# Designing an antibody Fv against CutA

The binder covers a largely helical surface of the divalent-cation tolerance protein CutA from Planctomycetota. Charged and polar side chains dominate this patch, which spans two helical stretches and the loops that follow them.

Target sequence: MGCHQESLKMTQKSTSKDPSQVPNPGSLAIVWTTTADAEQAQSIAGELVQRRLAACVQTDGPIRSTYVWKEEMQVENEYRLAIKTTSEKVADVIDWLAQNHPYEEPEILVTPVTETSPGYLSWAAAQTS

Starting Fv: VH: QVQLQESGAEVMKPGASVKISCKATGYTYNVRSIEWMKQRPGGGLEYIGEINLSRGRTYYNEKFKGKATFTADTSSNTAYMQLSSLTSEDSAVYYCARKQNNGLYWGQGTTLTVSS VL: DIELTQSPATLSVTPGDSVSLSCRASQSVYTNLHWYQQKSHEPPRLLIKYANQLESGIPSRFSGSGSGTDFTLSINSVETEDFGMYFCGQSQYLVKTFGGGTKLEIK

Structure prediction before any mutation:
Amino acid sequence: MGCHQESLKMTQKSTSKDPSQVPNPGSLAIVWTTTADAEQAQSIAGELVQRRLAACVQTDGPIRSTYVWKEEMQVENEYRLAIKTTSEKVADVIDWLAQNHPYEEPEILVTPVTETSPGYLSWAAAQTS
Amino acid sequence: QVQLQESGAEVMKPGASVKISCKATGYTYNVRSIEWMKQRPGGGLEYIGEINLSRGRTYYNEKFKGKATFTADTSSNTAYMQLSSLTSEDSAVYYCARKQNNGLYWGQGTTLTVSS
Amino acid sequence: DIELTQSPATLSVTPGDSVSLSCRASQSVYTNLHWYQQKSHEPPRLLIKYANQLESGIPSRFSGSGSGTDFTLSINSVETEDFGMYFCGQSQYLVKTFGGGTKLEIK
């Protein structure tokens, strides 16, 4: 089932707390990287979730990567990972990827998430605590 | 290149504690964590755990919780492992390692002998 | 914990022979399996990372293959400096584990 809110039980609107008094659970970010094949992507996804560095890792692929390397055009199939985590864990995810990624110089990019539905934010924060 | 230098061999009495050091030298900016392993006579290797040098985060194999304690001094790129309440079962060679691409690069090892 | 079972326990060969060493995992480690050589009184030395990536400085007569649960280290034309212990190790799970080793010895 992936990283949808359905894995959490949502409470009804009958909470007695003032919304302004609810602790702010922080914000999310997506860390992006790529691998040469799907098995490497699944391996990384498993490690990050197991270590609670990511709430969910989504793999897309094959994708076509086009770039210049050592003055030659390269065209390769890769697999792209979208690593859903909290802003507080981004540095730890980057550190982990730097040491454990199968590439010598992996792509590691961070996209801050400006808005998140409240239930998903709460779930993701719980998975990375 | 990076080299890991461990502290020298130790001979200890049962019940004592010992602190083994692991200093990274050379091109160390990529040394982000130190892993610790135990190798008994007969050759079996066991993972003890790891410490992240920049964030101080530790992970311990459950088998070694209460036995091993990791600390680090980031200014000197040195990790430490303290082993407490020593018994003869703690006699082994202890390795530190750094990792890159999930592969391990090992220090020279520290031999610990616990005898009465 | 993931159990890694290495076979055979000992291989006796003559220099020039080619050999294959086996490592089997109790559950999938994907390609997150690494091979190490350990000579007497020395630390382990990384040979192969991620199942098949030859480490810089390791002779090309060494190669690795496999994924999931079954892995092989191959040495084409064994040389005298290759005798020693060989371990596989997995890094897929929180508790890293190692095989019991294969001793490569001269016949």
């Amino acid at each position: 089932m992936g990283c949808h809110q359905e894995s959490l039980k949502m409470t009804q609107k009958s909470t007695s707390k003032d919304p302004s008094q609810v602790p702010n659970p922080g914000s999310l970010a997506i860390v992006w990287t790529t691998t040469a094949d799907a098995e490497q992507a699944q391996s990384i996804a498993g490690e990050l979730v197991q270590r609670r560095l990511a709430a969910c890792v989504q793999t897309d692929g094959p994708i076509r990567s086009t770039y210049v390397w050592k003055e030659e055009m390269q065209v390769e199939n890769e697999y792209r990972l979208a690593i859903k985590t909290t802003s507080e864990k981004v540095a730890d995810v980057i550190d982990w990827l730097a040491q454990n990624h199968p590439y010598e110089e992996p792509e590691i990019l961070v996209t801050p998430v400006t808005e998140t539905s409240p239930g998903y934010l709460s779930w993701a924060a719980a998975q990375t605590s | 290149q990076v080299q890991l230098q461990e502290s020298g061999a130790e001979v200890m009495k049962p019940g004592a504690s010992v602190k083994i050091s692991c200093k990274a030298t050379g091109y160390t900016y990529n040394v982000r964590s130190i892993e610790w392993m135990k190798q008994r006579p007969g050759g079996g290797l066991e993972y003890i755990g790891e410490i992240n040098l920049s964030r101080g985060r530790t992970y311990y194999n459950e088998k070694f919780k209460g036995k091993a304690t990791f600390t680090a001094d980031t200014s000197s790129n040195t990790a430490y492992m303290q082993l407490s309440s020593l018994t003869s079962e703690d006699s082994a060679v202890y390795y530190c390692a750094r990792k890159q691409n999930n592969g391990l690069y090992w220090g020279q090892g520290t031999t610990l002998t616990v005898s009465s | 914990d993931i159990e890694l079972t290495q076979s055979p326990a000992t291989l006796s060969v003559t220099p020039g022979d080619s050999v294959s060493l086996s490592c089997r995992a109790s559950q999938s480690v994907y390609t997150n399996l690494h091979w190490y050589q350990q000579k007497s009184h020395e630390p382990p030395r990384l040979l192969i990372k991620y199942a098949n990536q030859l480490e810089s400085g390791i002779p090309s007569r060494f190669s690795g293959s496999g994924s999931g649960t079954d892995f092989t280290l191959s040495i084409n034309s064994v040389e005298t400096e290759d005798f020693g212990m060989y371990f596989c190790g997995q890094s897929q799970y929180l508790v890293k584990t190692f095989g019991g080793g294969t001793k490569l010895e001269i016949k």

Numbering is sequential along each chain. Every structure and effect described here comes from a computer prediction, and none is measured. Each mutant is compared with the baseline, the best design so far.

## 1. Heavy-chain position 32

Changing heavy-chain arginine 32 to lysine, in CDR-H1, is expected to enhance affinity. The arginine forms a salt bridge with target Asp95 and rests against target Gln99. Lysine keeps the positive charge and lies against both, but makes no salt bridge, so the contacts do not explain the gain. This mutant becomes the baseline.

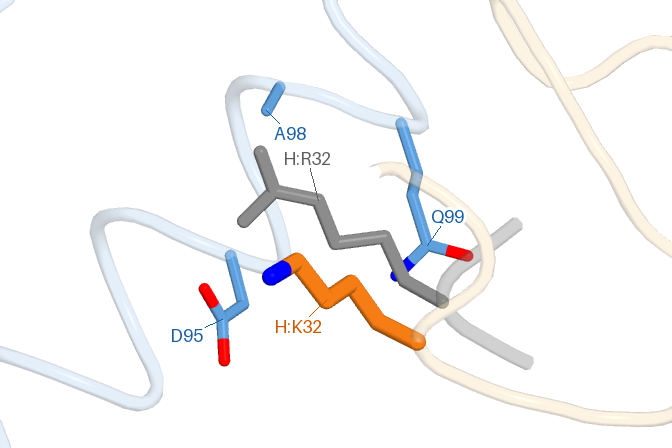
Heavy-chain arginine 32 (old side chain, gray) to lysine (new, orange), with target Asp95, Ala98 and Gln99 in blue. In every panel, a dashed line is a polar contact in that particular model; the text goes by what most predictions agree on, which may be fewer bonds.

## 2. Across the heavy-chain loops

This mutant changes heavy-chain serine 33 to isoleucine, asparagine 52 to phenylalanine and asparagine 101 to glutamine. It ranks better.

Ile33 trades a side-chain hydrogen bond to target Gln99 for contact with target Trp96. Phe52 meets target Trp96 and Asp92, where asparagine had no stable partner. In CDR-H3, the longer Gln101 lies along target Pro102, Tyr103 and Glu104. Covering the tryptophan with nonpolar groups plausibly helps, although no change is isolated. All three enter the baseline.

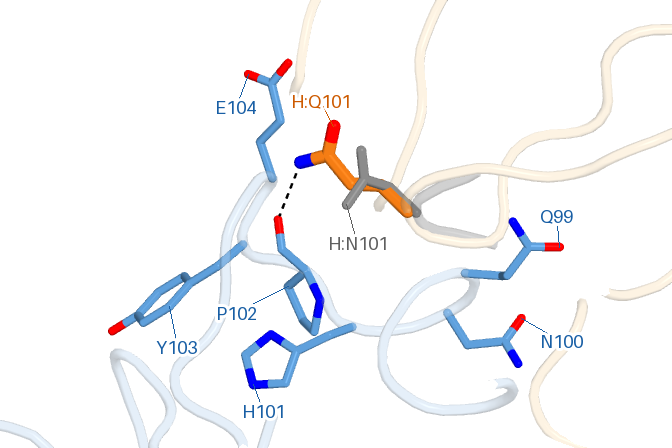
Heavy-chain asparagine 101 to glutamine, beside target Gln99 through Glu104.

## 3. Polar side chains on both chains

Heavy-chain arginine 57 to threonine and glutamine 101 to asparagine accompany light-chain asparagine 32 to isoleucine and glutamine 92 to asparagine. The predicted effect is negative.

Heavy-chain Thr57 replaces a salt bridge to target Asp92 with a hydrogen bond, while Asn101 bonds to the target's 101–103 backbone but loses glutamine's packing. Light-chain Ile32 cannot hydrogen-bond to target Glu47, and Asn92 keeps only part of its hold on target Ser43. Shorter reach may be the problem. The baseline stands.

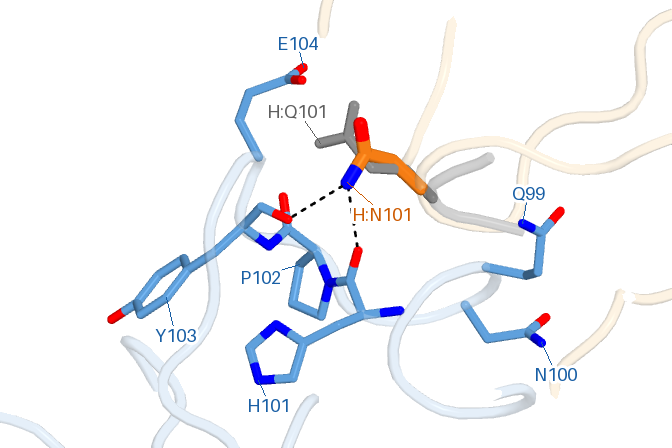
Heavy-chain glutamine 101 to asparagine, beside target Gln99 through Glu104.

## 4. Light-chain position 93

With light-chain tyrosine 93 changed to serine, the mutant ranks far worse and is dropped. Either residue only grazes target Gln50, so direct contacts offer no explanation. Elsewhere, heavy-chain Asn102 and light-chain Asn32 lose their hydrogen bonds to target Glu47, suggesting an indirect effect in this background.

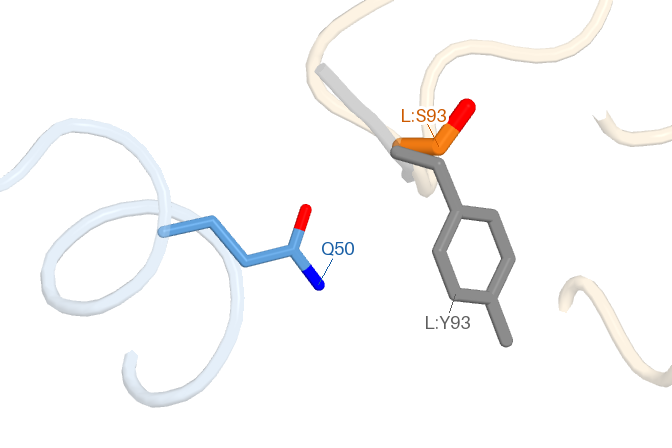
Light-chain tyrosine 93 to serine, near target Gln50.

## 5. Heavy-chain position 52

Heavy-chain phenylalanine 52 to isoleucine leaves predicted affinity essentially unchanged. The smaller side chain still meets target Asp92 but no longer reaches Trp96. New contacts may compensate, including a hydrogen bond from heavy-chain Ser54 to target Asp95. The baseline keeps phenylalanine.

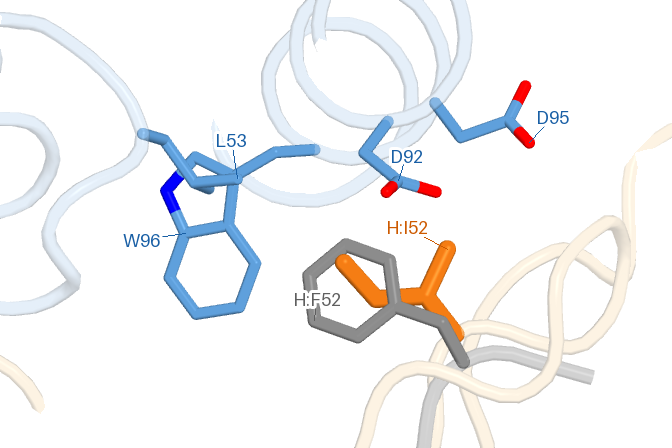
Heavy-chain phenylalanine 52 to isoleucine, with target Leu53, Asp92, Asp95 and Trp96.

## 6. CDR-H3 and the light-chain loops

Heavy-chain asparagine 102 to leucine joins light-chain threonine 31 to tyrosine, tyrosine 50 to glutamine and tyrosine 93 to glutamine. Together they are expected to reduce affinity.

Heavy-chain Leu102 touches target Pro102 but loses the hydrogen bonds to target Glu47 and the Gln99 backbone. Light-chain Gln50 gives up tyrosine's contacts with target Asn100 and Pro102, while Gln93 stays peripheral. Light-chain Tyr31 gains contact with target Glu39, apparently too little to compensate. None of the changes is kept.

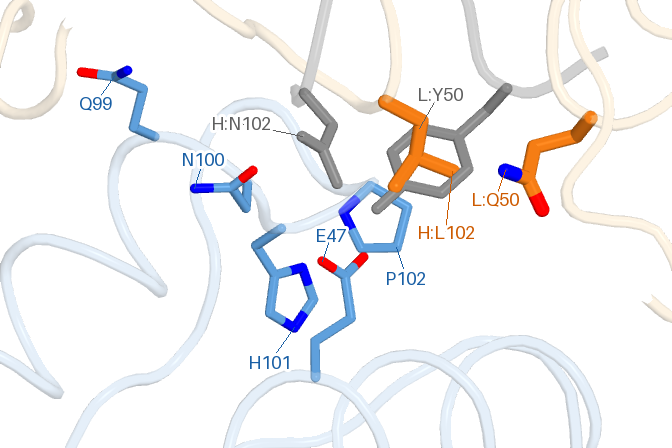
Heavy-chain asparagine 102 to leucine and light-chain tyrosine 50 to glutamine, with target Glu47 and Gln99 through Pro102.

## 7. CDR-H1 and CDR-L3

This mutant combines heavy-chain asparagine 30 to glycine with light-chain glutamine 92 to arginine, tyrosine 93 to serine and lysine 96 to tyrosine. The predicted effect is positive.

Light-chain Lys96 sits close to target Arg51, a pairing of like charges. Tyrosine removes that repulsion and hydrogen-bonds to target Arg51 and Glu47, making it the likeliest contributor, though it is not tested alone. Light-chain Arg92 holds target Ser43 only through its own backbone, and heavy-chain Gly30 loses a bond to target Gln99. Light-chain Ser93, costly in mutant 4, may be tolerated because Glu47 now has a new partner. All four changes pass into the baseline.

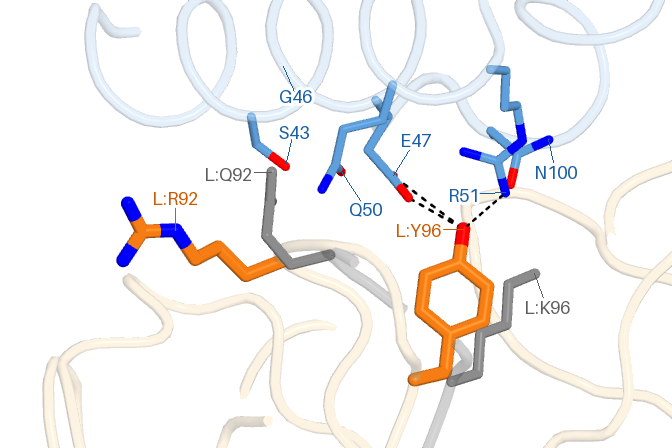
Light-chain glutamine 92 to arginine and lysine 96 to tyrosine, with target Ser43, Glu47, Gln50 and Arg51.

## 8. Positions 32, 52 and 94

Heavy-chain lysine 32 to arginine and phenylalanine 52 to leucine, with light-chain leucine 94 to phenylalanine, give a mutant that ranks worse.

Heavy-chain Arg32 regains its salt bridge to target Asp95, while Leu52 loses target Leu53 and Trp96. Light-chain Phe94 adds a backbone bond to target Glu47 but stops packing against target Gln50. The result agrees with mutant 1's preference for lysine, although any of the changes could contribute. The baseline is retained.

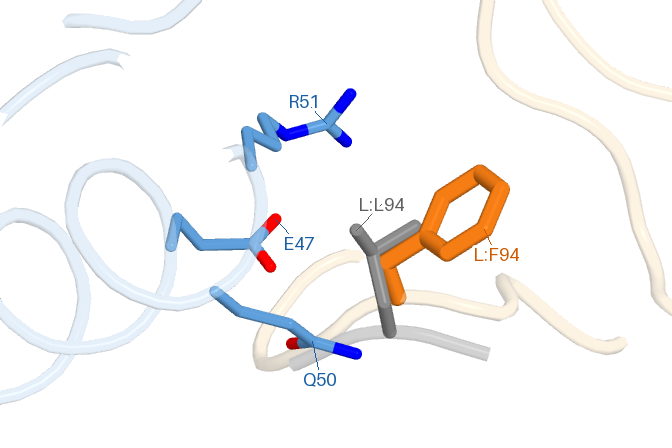
Light-chain leucine 94 to phenylalanine, with target Glu47, Gln50 and Arg51.

## 9. CDR-H3 and CDR-L3

Changing heavy-chain glutamine 101 to glutamate and asparagine 102 to histidine, along with light-chain leucine 94 to tryptophan, is expected to reduce affinity sharply.

Heavy-chain Glu101 no longer lies against target Tyr103 and Glu104, and its negative charge may suit that acidic neighbor poorly. Heavy-chain His102 loses the backbone pairing with target Gln99, and light-chain Trp94 loses the backbone bond to target Gln50. Perhaps the larger rings disturb main-chain placement. The mutant is set aside.

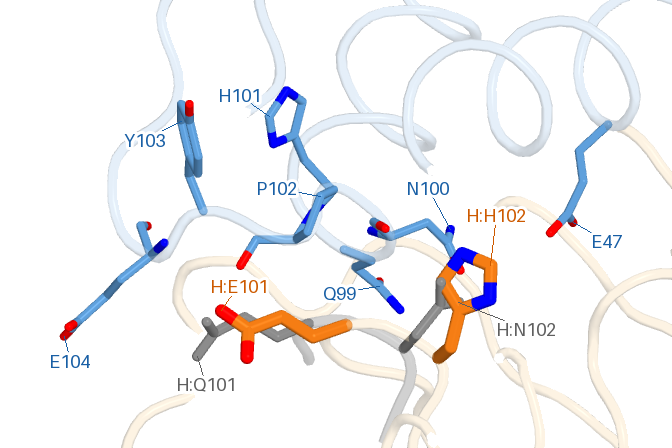
Heavy-chain glutamine 101 to glutamate and asparagine 102 to histidine, with target Glu47 and Gln99 through Glu104.

## 10. Around target Arg51

Here heavy-chain arginine 57 to tyrosine and arginine 98 to asparagine accompany light-chain leucine 94 to isoleucine and tyrosine 96 to phenylalanine. The predicted effect is strongly negative.

Light-chain Phe96, lacking the hydroxyl, loses target Glu47 and Arg51, and Ile94 loses target Gln50. Heavy-chain Tyr57 keeps arginine's bond to the target Arg51 backbone but not the one to Arg52. Heavy-chain Asn98 adds a bond to target Gln99, yet the thinner network around Arg51 probably outweighs it. The baseline remains.

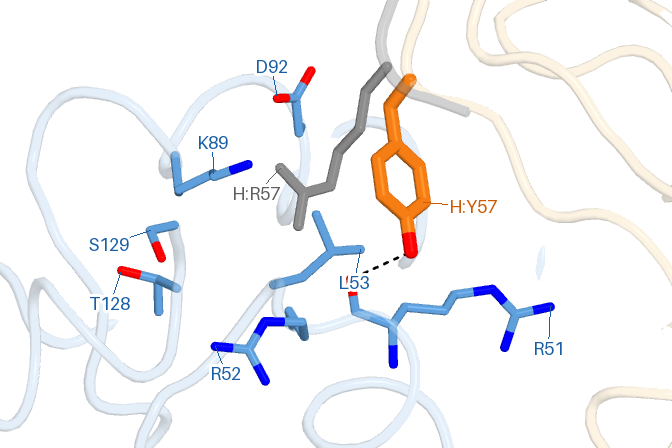
Heavy-chain arginine 57 to tyrosine, with target Arg51, Arg52, Leu53, Lys89 and Asp92.

## 11. Light-chain position 94

Light-chain leucine 94 to threonine ranks worse and is not adopted. Threonine still contacts target Gln50 and Arg51, but bonds to Gln50 through its side chain instead of its backbone. Meanwhile light-chain Tyr96 loses target Glu47, and Arg92 loses target Ser43. Leucine may therefore help position the whole CDR-L3 loop.

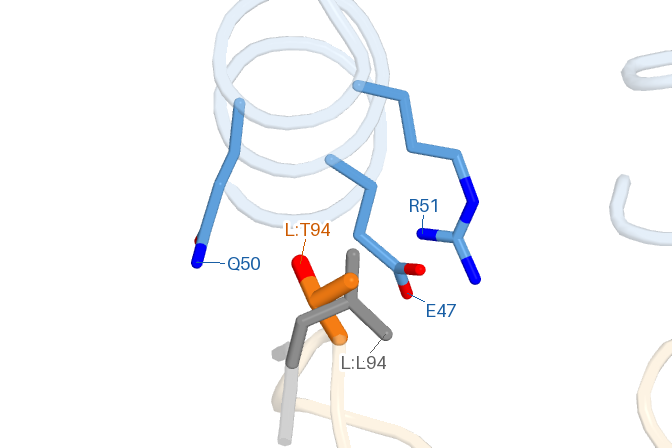
Light-chain leucine 94 to threonine, with target Glu47, Gln50 and Arg51.

## 12. Heavy-chain positions 31, 57 and 99

The heavy-chain changes valine 31 to threonine, arginine 57 to phenylalanine and lysine 99 to arginine are expected to reduce affinity.

Phe57 rests against target Arg51 and Leu53 but cannot donate arginine's hydrogen bonds to the target backbone. Arg99 loses lysine's bond to target Asn100, and position 31 stays marginal. Like-charge encounters with target Lys89 and Arg51 disappear, but the lost bonds seem to matter more. The baseline holds.

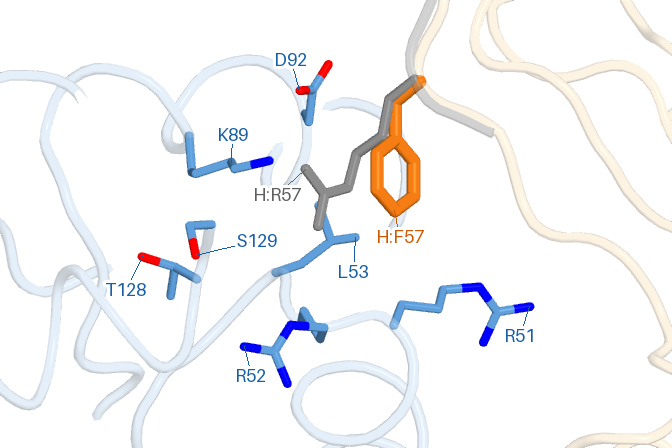
Heavy-chain arginine 57 to phenylalanine, with target Arg51, Arg52, Leu53, Lys89 and Asp92.

## 13. Light-chain position 32

For light-chain asparagine 32 to isoleucine, the predicted effect is neutral. The hydrogen bonds to target Gln40 and Ser43 vanish, and isoleucine only brushes Ser43. These bonds may be worth little, as is common where water can substitute. Asparagine stays in the baseline.

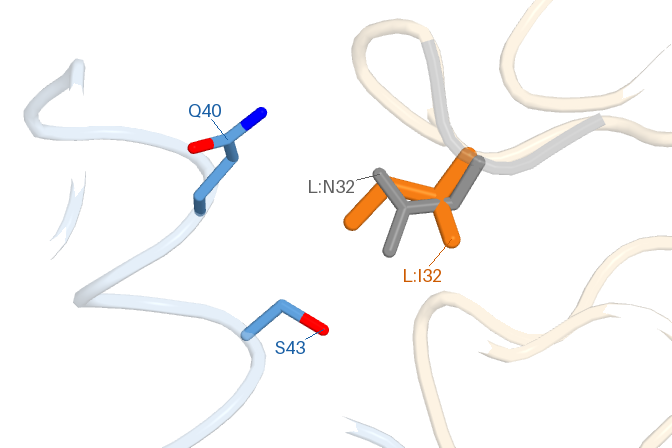
Light-chain asparagine 32 to isoleucine, with target Gln40 and Ser43.

## 14. Loops on both chains

Heavy-chain phenylalanine 52 to asparagine and glutamine 100 to glutamate are combined with light-chain asparagine 32 to leucine and tyrosine 50 to serine. The mutant ranks far worse.

Heavy-chain Asn52 exchanges packing against target Leu53, Asp92 and Trp96 for a hydrogen bond to Asp95, while Glu100 remains peripheral. Light-chain Ser50 loses target Pro102, and Leu32 sheds the bonds that seemed dispensable in mutant 13. Removing both aromatic rings is a plausible cause. The baseline is unchanged.

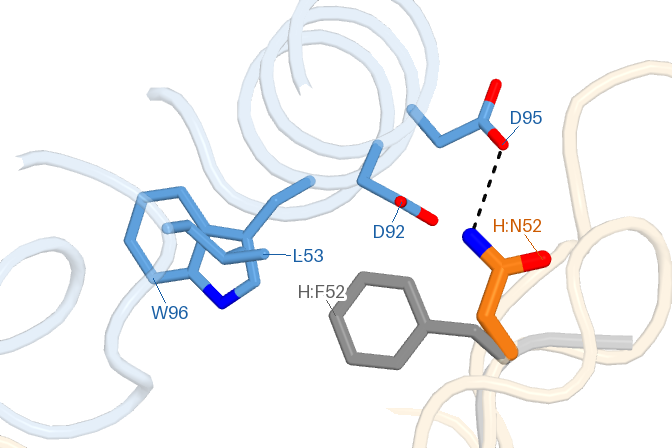
Heavy-chain phenylalanine 52 to asparagine, with target Leu53, Asp92, Asp95 and Trp96.

## What this surface of CutA favors

Mutant 7 is the best design overall. It ranks far better than the start, and its interface is confidently predicted. It carries heavy-chain Gly30, Lys32, Ile33, Phe52 and Gln101, with light-chain Arg92, Ser93 and Tyr96.

Final Fv: VH: QVQLQESGAEVMKPGASVKISCKATGYTYGVKIIEWMKQRPGGGLEYIGEIFLSRGRTYYNEKFKGKATFTADTSSNTAYMQLSSLTSEDSAVYYCARKQQNGLYWGQGTTLTVSS VL: DIELTQSPATLSVTPGDSVSLSCRASQSVYTNLHWYQQKSHEPPRLLIKYANQLESGIPSRFSGSGSGTDFTLSINSVETEDFGMYFCGQSRSLVYTFGGGTKLEIK

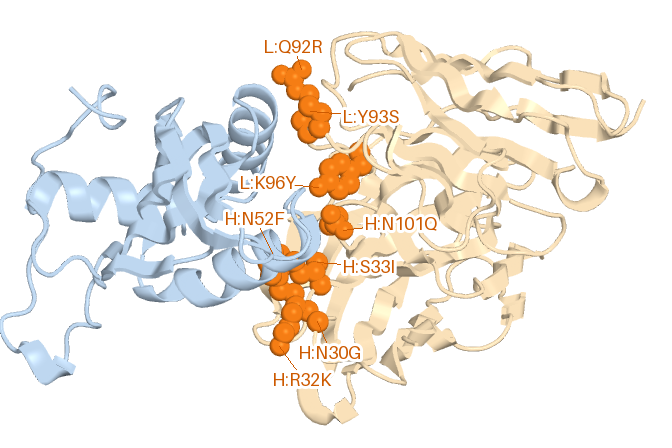
The final complex, with the target pale blue, the binder pale orange and the side chains that differ from the start as orange spheres.

Near target Trp96, the predictions favor nonpolar side chains: isoleucine at heavy-chain 33, and phenylalanine or isoleucine at 52. Target Asp92 and Asp95 pair with heavy-chain Arg55, while lysine is preferred to arginine at heavy-chain 32. Along the target's 99–104 segment, the favored design uses neutral amides at heavy-chain 101 and 102, both paired with the Gln99 backbone, and sets light-chain Tyr50 against target Pro102.

Around target Glu47, Gln50 and Arg51, the predictions favor light-chain Leu94 and the hydroxyl-bearing Tyr96. Heavy-chain Glu50 forms a salt bridge with target Arg51, and heavy-chain Arg57 donates hydrogen bonds to the adjoining target backbone. Light-chain 32 is more permissive.

The predictions disfavor threonine at light-chain 94. Less certainly, because these changes come in groups, they disfavor a positive charge at light-chain 96, an acid at heavy-chain 101, and replacing heavy-chain Arg57, heavy-chain Asn102 or light-chain Tyr50.